The target is a stress-response A/B barrel domain-containing protein from Actinomycetes. The binder, an antibody Fv, sits on one of its loops and parts of the nearby strands.

Target sequence: MLHHVIALRFHEGTTASDIQRMADGLLGLKDVIGTIRSMRMGRDLQIRPDNFEFASLIEFDDEAGYLEFRDHPAHQRVVRELIQPIMAERAGVVFLAP

Starting design: VH: EVQLVQSGAEVKKPGESLKISCKGSGYTDSNYMIGWVRQMPGKGLEWMGIILFDELIARYSPSFQGQVTISADKSITTAYLQWSSLKASDTAMYYCARVVKKKFVFLFDLWGQGTLVTVSS VL: DIVMTQTPLSSPVTLGQPASISCRSSQSLVSSSGKQQLSWLQQRPGQPPRLLIYEASKRYSGVPDRFSGSGAGTDFTLKISRVEAEDVGVYYCMQVWIQPYTFGGGTKVEIK

This is the structural model for those sequences.
């Protein structure tokens, strides 16, 4: 299994509605991109002040599936229209595990 | 104008229940939390717990876990602190405070006026 | 729990003279972001607490510049360069790093 983990921080003034629209856009990609095996996401519980504010975990069978997702026009539109306007910082990891 | 307005002073007997409130107005950030702080007569400040308004998840200091319930009603921007059975040792001033995250630090940046709770037989 | 120790307990000061309050934590308050997770609060007589300083040294909005904070790790200081009558009250340090959040015991500033 290939695991794609993203953590985000948002600009000051980002609303819960903005974040929900981004999350809904990401979730909708399961209907369009057939290589997505699973998708989980959520907001940070604010236990520590230096945590990122949102995370997603997307799983694929292999690197080819991940690259199809990465380059897919539907994903690129979500990034451009829903993520980039509110995203202040991004951290990403792609790794193999069972 | 951002404000936290707490419910009025209470005089109660041991064993009675009580729910006090902290109503916010004038702020739009949905990522804030509300903390509760106790100040016993002539004493310092003690953090009791905190509630995440969006998630309605409360966290408690170990000293207060199981002793009080922290809750909120998002529709009226109000947080609550409640006891099912008050003790004389619960006599204190209780403050609520807004907690925001700014530049990787939590700030208790807005405080309610306090609610004096007196528990005596 | 992080124990916060303040000194002195009481600081009587002549009007217009400086005051200095020390706070020591039982463990480092530096987060992974490099930020000092220490705040200073003022409680005037009969009033709720008020945020003065965050991140050890940054003045909150509306706080006069006679208030300054310094320190890092486990040792922190609040200074009032020239005490005014309105500065009478109790000052608390507070760590906001690891729950349960904890306060120092307070330092009473009063005019002699």
């Amino acid at each position: 299994m290939l695991h794609h983990v993203i953590a985000l921080r948002f600009h000051e003034g980002t609303t819960a509605s903005d974040i929900q629209r981004m999350a809904d856009g990401l979730l909708g990609l399961k209907d369009v991109i057939g290589t997505i095996r699973s998708m989980r996401m959520g907001r940070d519980l604010q236990i520590r002040p230096d945590n990122f504010e949102f995370a997603s975990l997307i799983e694929f069978d292999d690197e080819a599936g991940y690259l199809e997702f990465r380059d897919h026009p539907a994903h690129q539109r979500v990034v451009r229209e829903l993520i980039q306007p509110i995203m202040a910082e991004r951290a990403g990891v792609v790794f193999l595990a069972p | 104008e951002v404000q936290l307005v707490q419910s009025g002073a209470e005089v109660k007997k041991p064993g009675e229940s009580l729910k006090i409130s902290c109503k916010g107005s004038g702020y739009t950030d949905s990522n804030y939390m509300i903390g509760w702080v106790r100040q016993m007569p002539g004493k310092g400040l003690e953090w009791m717990g905190i509630i995440l308004f969006d998630e309605l998840i409360a966290r408690y200091s170990p000293s207060f876990q199981g002793q009080v319930t922290i809750s909120a009603d998002k529709s009226i921007t109000t947080a609550y602190l409640q006891w099912s059975s008050l003790k004389a040792s619960d006599t204190a001033m209780y403050y609520c405070a807004r907690v925001v995250k700014k530049k990787f630090v939590f700030l208790f940046d807005l405080w309610g006026q306090g609610t004096l709770v007196t528990v005596s037989s | 729990d992080i124990v916060m120790t303040q000194t002195p307990l009481s600081s009587p000061v002549t009007l217009g003279q400086p005051a200095s309050i020390s706070c020591r934590s039982s463990q480092s308050l530096v987060s992974s972001s490099g930020k000092q997770q220490l705040s200073w609060l003022q409680q005037r007589p009969g009033q709720p607490p008020r945020l003065l300083i965050y991140e050890a040294s940054k003045r909150y909005s509306g706080v006069p510049d006679r208030f300054s904070g310094s320190g890092a790790g486990t040792d922190f200081t609040l200074k009032i360069s020239r005490v005014e009558a309105e500065d009478v009250g109790v000052y608390y340090c507070m760590q906001v790093w690891i729950q349960p959040y904890t306060f120092g015991g307070g330092t009473k500033v009063e005019i002699k």

All structures and binding effects described here are computed, and none is an experimental measurement. Binder residues carry H: (heavy chain) or L: (light chain), target residues have no prefix, and numbering is sequential along each chain. The target loop runs from D44 to F52, with R9, R43 and E53 on strands beside it. Each candidate is made from the baseline, the best design so far, and compared with it.

L:S32, in CDR-L1, hydrogen-bonds to D50 through both backbone and side chain. What does L:S32H do?

The mutation is predicted to be tolerated, and the baseline stays. Histidine keeps the backbone bond and rests against D50, which may offset the lost side-chain bond.

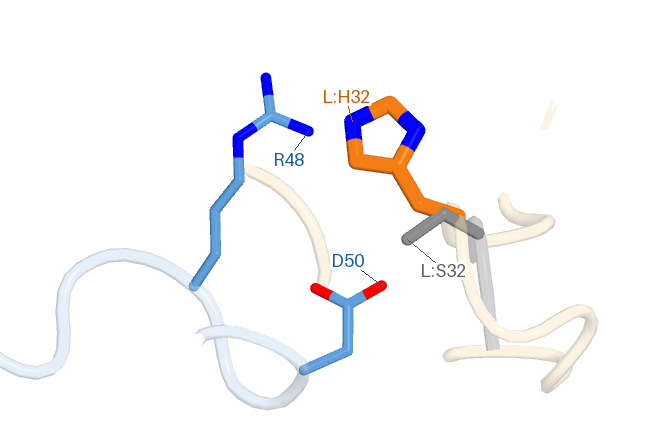
L:S32H near R48 and D50, with the old side chain gray, the new one orange and target residues blue. Only one of the repeated predictions is pictured each time, with dashes for its possible hydrogen bonds; only those that persist from model to model count as bonds in the text.

L:V96, in CDR-L3, only grazes P49. How does L:V96G fare?

Predicted affinity is about the same, so valine stays. Glycine still grazes P49, while neighbouring contacts shift: L:Y101 gains a hydrogen bond to the I47 backbone, for example, and H:K101 stops packing against E53. The valine side chain apparently contributes little.

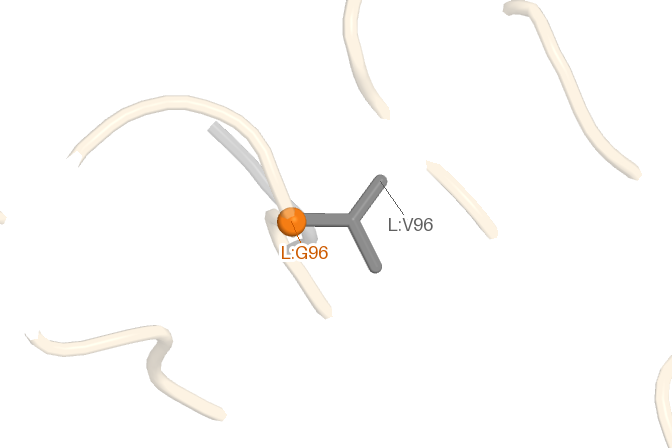
L:V96G, with no target residue close enough to draw.

H:S30 brushes A16, while H:R59, in CDR-H2, hydrogen-bonds to the L45 backbone and lies against I47. What follows from H:S30L with H:R59V?

The pair is predicted to impair binding and is dropped. The candidate cannot be placed reliably on the target, so its contacts are unknown. Valine's inability to replace arginine's hydrogen bond is a plausible cause, though either mutation could be responsible.

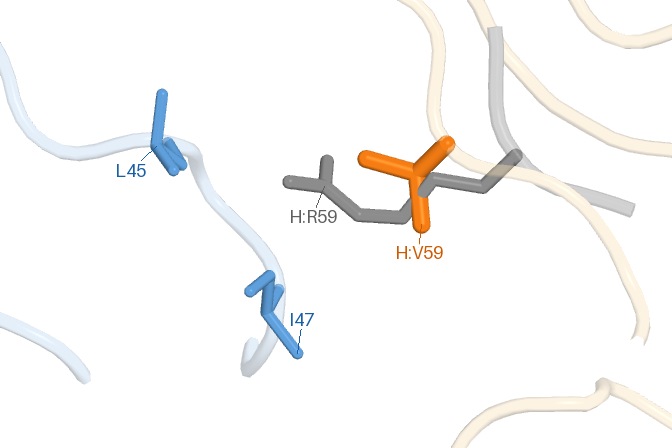
H:R59V with target residues L45 and I47.

H:F106, in CDR-H3, lies against Q46, R48 and P49. What is the effect of H:F106V?

Predicted affinity falls, and phenylalanine stays. No dependable bound structure emerges, but a short, branched valine probably cannot cover the stretch of loop that the aromatic ring does.

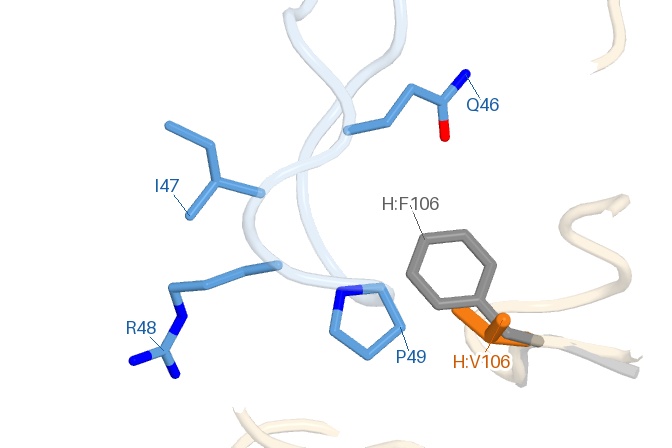
H:F106V with Q46, I47, R48 and P49.

H:K101, also in CDR-H3, forms a salt bridge with E53, hydrogen-bonds to the N51 backbone and packs against P49 and E53. How does H:K101R compare?

It is predicted to improve binding and becomes the baseline. Arginine makes its salt bridge with D44 instead, bonds to the R48 backbone and lies against Q46 and P49. The charge is unchanged, so the gain likely comes from the longer reach and flat, hydrogen-bonding guanidinium group.

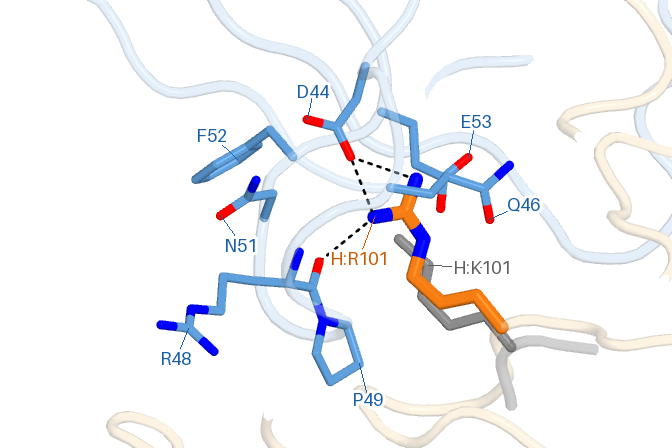
H:K101R among D44, Q46, R48, P49, N51 and E53.

H:R101 now pairs with D44 and bonds to the loop backbone, while L:S31 skims D50. What happens with H:R101Q and L:S31R together?

This candidate is expected to be a much weaker binder and is set aside. Its placement is uncertain. Neutral glutamine cannot form the D44 salt bridge, a likely cost, although the bulky new light-chain arginine may also interfere.

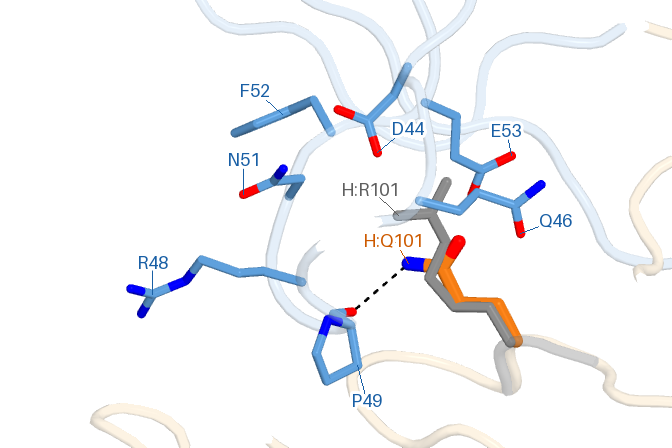
H:R101Q among D44, Q46, R48, P49, N51 and E53.

H:K103 has no lasting contact with the target, and H:F104 leans on R9 and D50. What do H:K103R and H:F104N do?

Together they are predicted to stabilize the complex, and both are carried forward. H:N104 hydrogen-bonds to R9 and still meets D50, and L:S31 now packs against D50 too. H:R103 makes no steady contact. An amide may suit these charged neighbours, but the two mutations' effects cannot be separated.

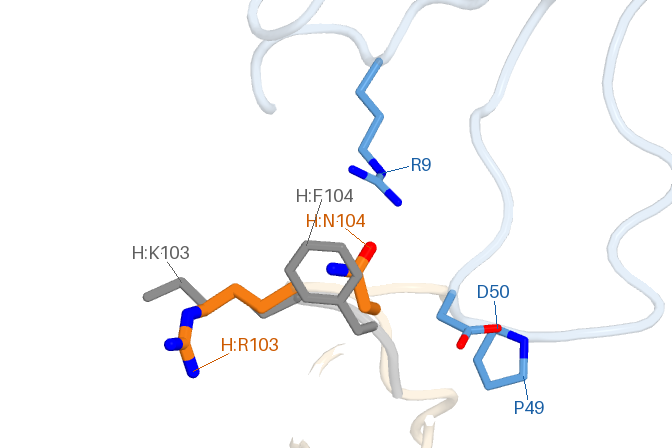
H:F104N and H:K103R with R9, P49 and D50.

L:Q99, in CDR-L3, makes no consistent contact with the target. Does L:Q99E change anything?

Predicted affinity rises, and the mutation joins the baseline. Glutamate only brushes Q46 and I47, but H:R59 gains a hydrogen bond to the Q46 backbone and L:Q37 settles against P49. The benefit may be indirect, through the positioning of other binder side chains.

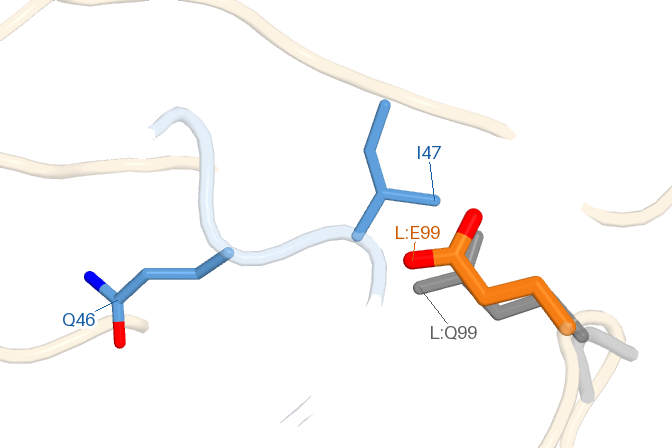
L:Q99E beside Q46 and I47.

H:R59 bonds to the backbones of L45 and Q46 and contacts I47, while L:W97 covers R48, P49 and D50. How does H:R59Y with L:W97Y fare?

The combination is predicted to be severely damaging and is discarded. H:Y59 keeps the L45 bond and I47 contact but loses the Q46 bond, and L:Y97 only grazes R48 and P49. L:S31 and L:S33 gain hydrogen bonds to D50, which apparently cannot make up for losing tryptophan's broad ring, the arginine, or both.

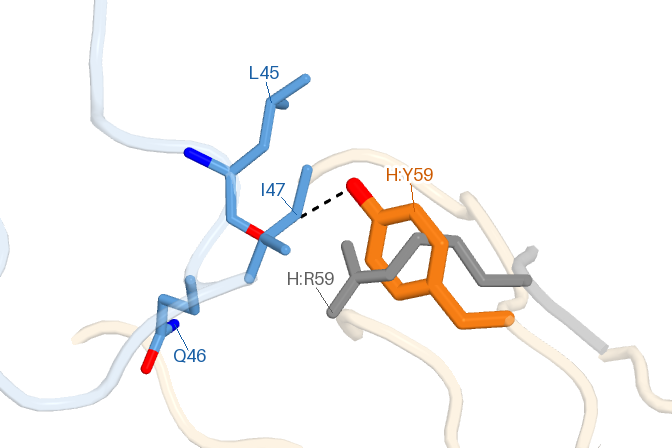
H:R59Y beside L45, Q46 and I47.

H:F106 spans Q46, R48 and P49, and L:S31 rests on D50. What comes of H:F106N with L:S31H?

Predicted affinity falls sharply, so the baseline stands. The bound arrangement is too uncertain to read. As with valine, removing the ring at H:106 probably sacrifices packing, though the histidine may add to the damage.

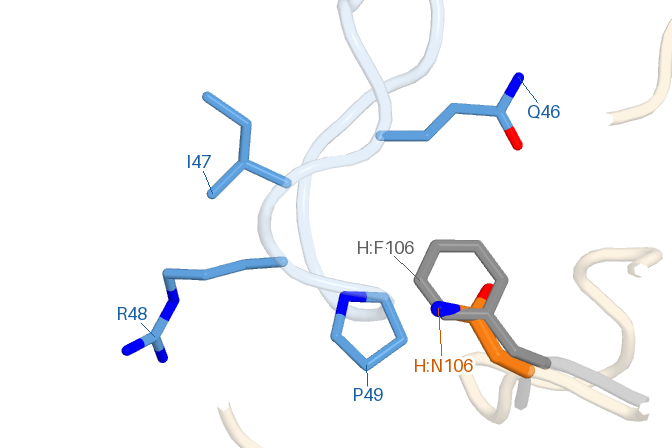
H:F106N with Q46, I47, R48 and P49.

H:N31, in CDR-H1, hydrogen-bonds to R43. What does H:N31D do?

Predicted binding is essentially unchanged, and asparagine stays. Aspartate packs against R43 and forms a salt bridge with it, while L:Q37 loses its contact with P49. The cost of stripping water from a charged group may cancel what the salt bridge offers.

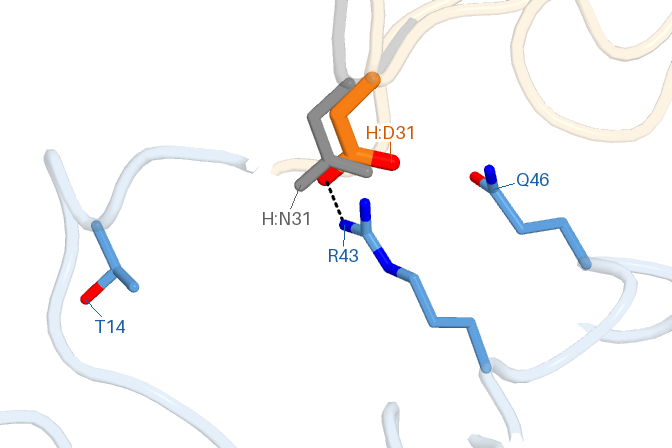
H:N31D near T14, R43 and Q46.

H:N104 bonds to R9 and contacts D50, while H:V105 lightly touches P49. What about H:N104M with H:V105Y?

The pair is predicted to be tolerated, without a gain, and is not kept. Methionine lies against R9 and D50, and tyrosine still only skims P49. H:R101 loses a bond it had formed to the N51 backbone, and L:Q37 no longer packs against P49. Packing at H:104 may substitute for the R9 hydrogen bond, unless the tyrosine is compensating.

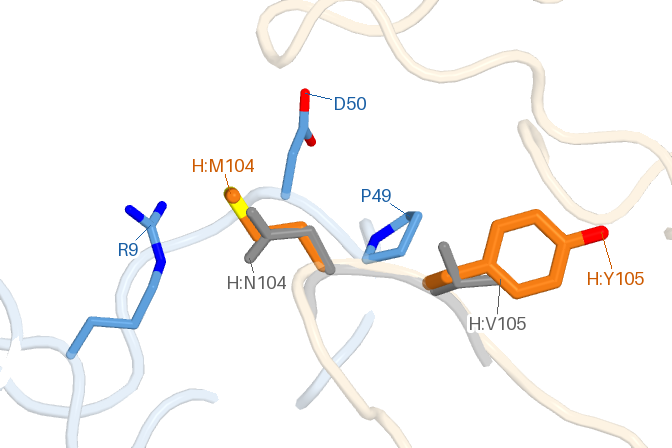
H:N104M and H:V105Y with R9, P49 and D50.

H:R59 bonds to the L45 and Q46 backbones, while H:R101 pairs with D44, bonds to the N51 backbone and contacts Q46 and P49. What is the result of H:R59Q with H:R101L?

They are predicted to destabilize the complex greatly, and both arginines stay. No trustworthy placement is found. Leucine offers neither charge nor side-chain hydrogen bonds, and glutamine is shorter than arginine, so either change could loosen the hold on the loop.

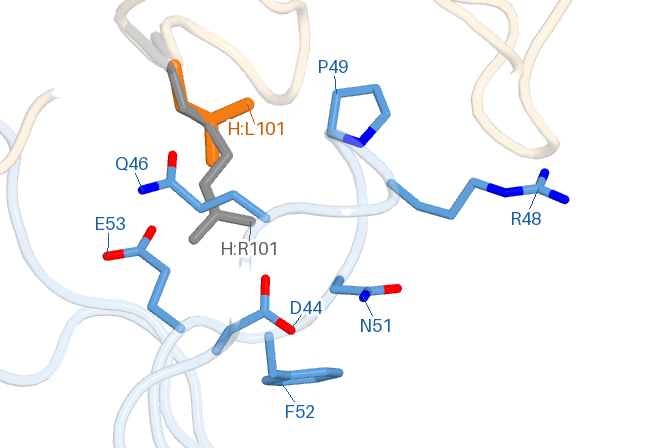
H:R101L, overlaid on the baseline's pose, with D44, Q46, R48, P49, N51 and E53.

H:D29 has no steady partner on the target, and H:N104 bonds to R9 and touches D50. How does H:D29F with H:N104Q compare?

This candidate is expected to be a stronger binder and becomes the baseline. Glutamine keeps asparagine's contacts and also packs against R9, perhaps thanks to its extra methylene. H:F29 makes no lasting contact, but an indirect contribution cannot be excluded.

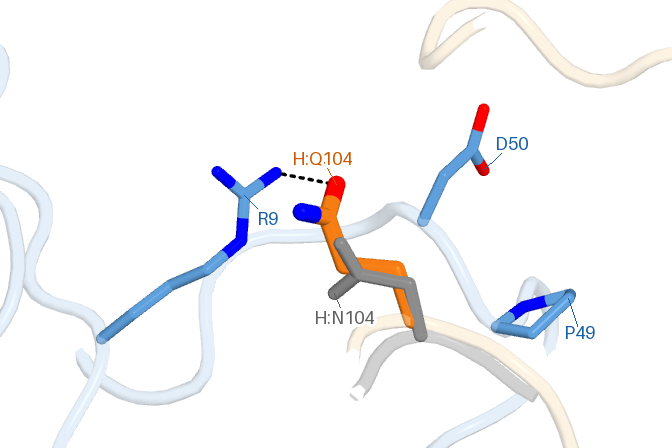
H:N104Q with R9, P49 and D50.

H:D54, in CDR-H2, forms a salt bridge with R43. What happens with H:D54E?

Predicted affinity holds about level, and aspartate stays. Glutamate loses the salt bridge and merely brushes A16 and R43. The contacts do not explain why this costs so little.

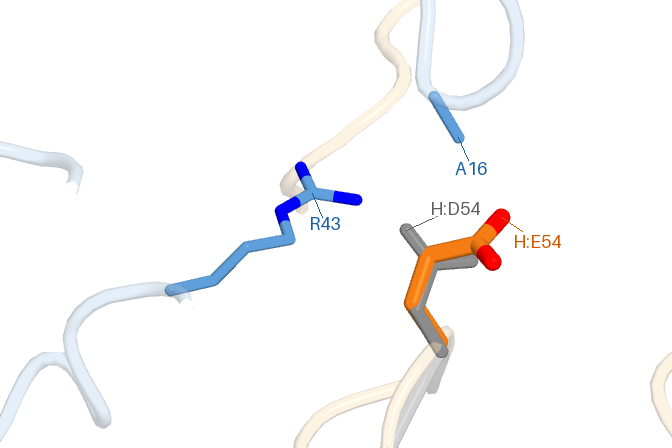
H:D54E near A16 and R43.

The best design overall carries H:D29F, H:K101R, H:K103R, H:F104Q and L:Q99E, and is expected to be a far stronger binder than the starting design.

Final design: VH: EVQLVQSGAEVKKPGESLKISCKGSGYTFSNYMIGWVRQMPGKGLEWMGIILFDELIARYSPSFQGQVTISADKSITTAYLQWSSLKASDTAMYYCARVVRKRQVFLFDLWGQGTLVTVSS VL: DIVMTQTPLSSPVTLGQPASISCRSSQSLVSSSGKQQLSWLQQRPGQPPRLLIYEASKRYSGVPDRFSGSGAGTDFTLKISRVEAEDVGVYYCMQVWIEPYTFGGGTKVEIK

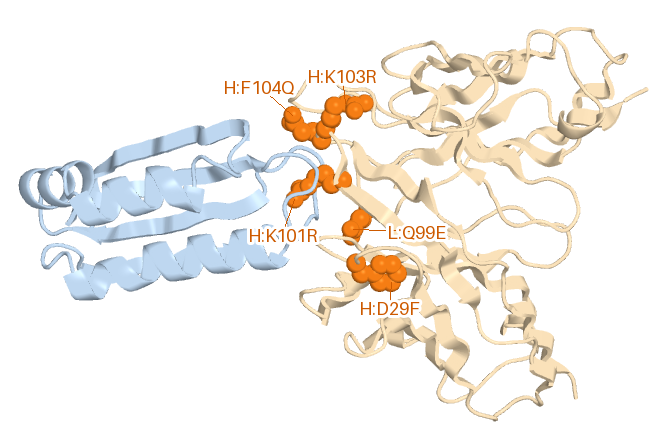
The final complex, with the target pale blue, the binder pale orange and side chains that differ from the start as orange spheres.

The predictions favor a binder that holds the target loop with arginines and large aromatic rings. Arginine is preferred to lysine at H:101, where it reaches D44 and the loop backbone. H:R59 bonds to the backbone at L45 and Q46, while H:F106 and L:W97 both cover R48 and P49. Glutamine at H:104 appears to suit R9 and D50, though it was never tested alone, and glutamate at L:99 is favored, probably for indirect reasons.

The predictions argue against small side chains at H:106. They also discourage replacing H:R59, H:R101 or L:W97, although that evidence comes from paired mutations. The contacts around R43 are more forgiving: neither adding nor removing a salt bridge there appreciably changes predicted binding.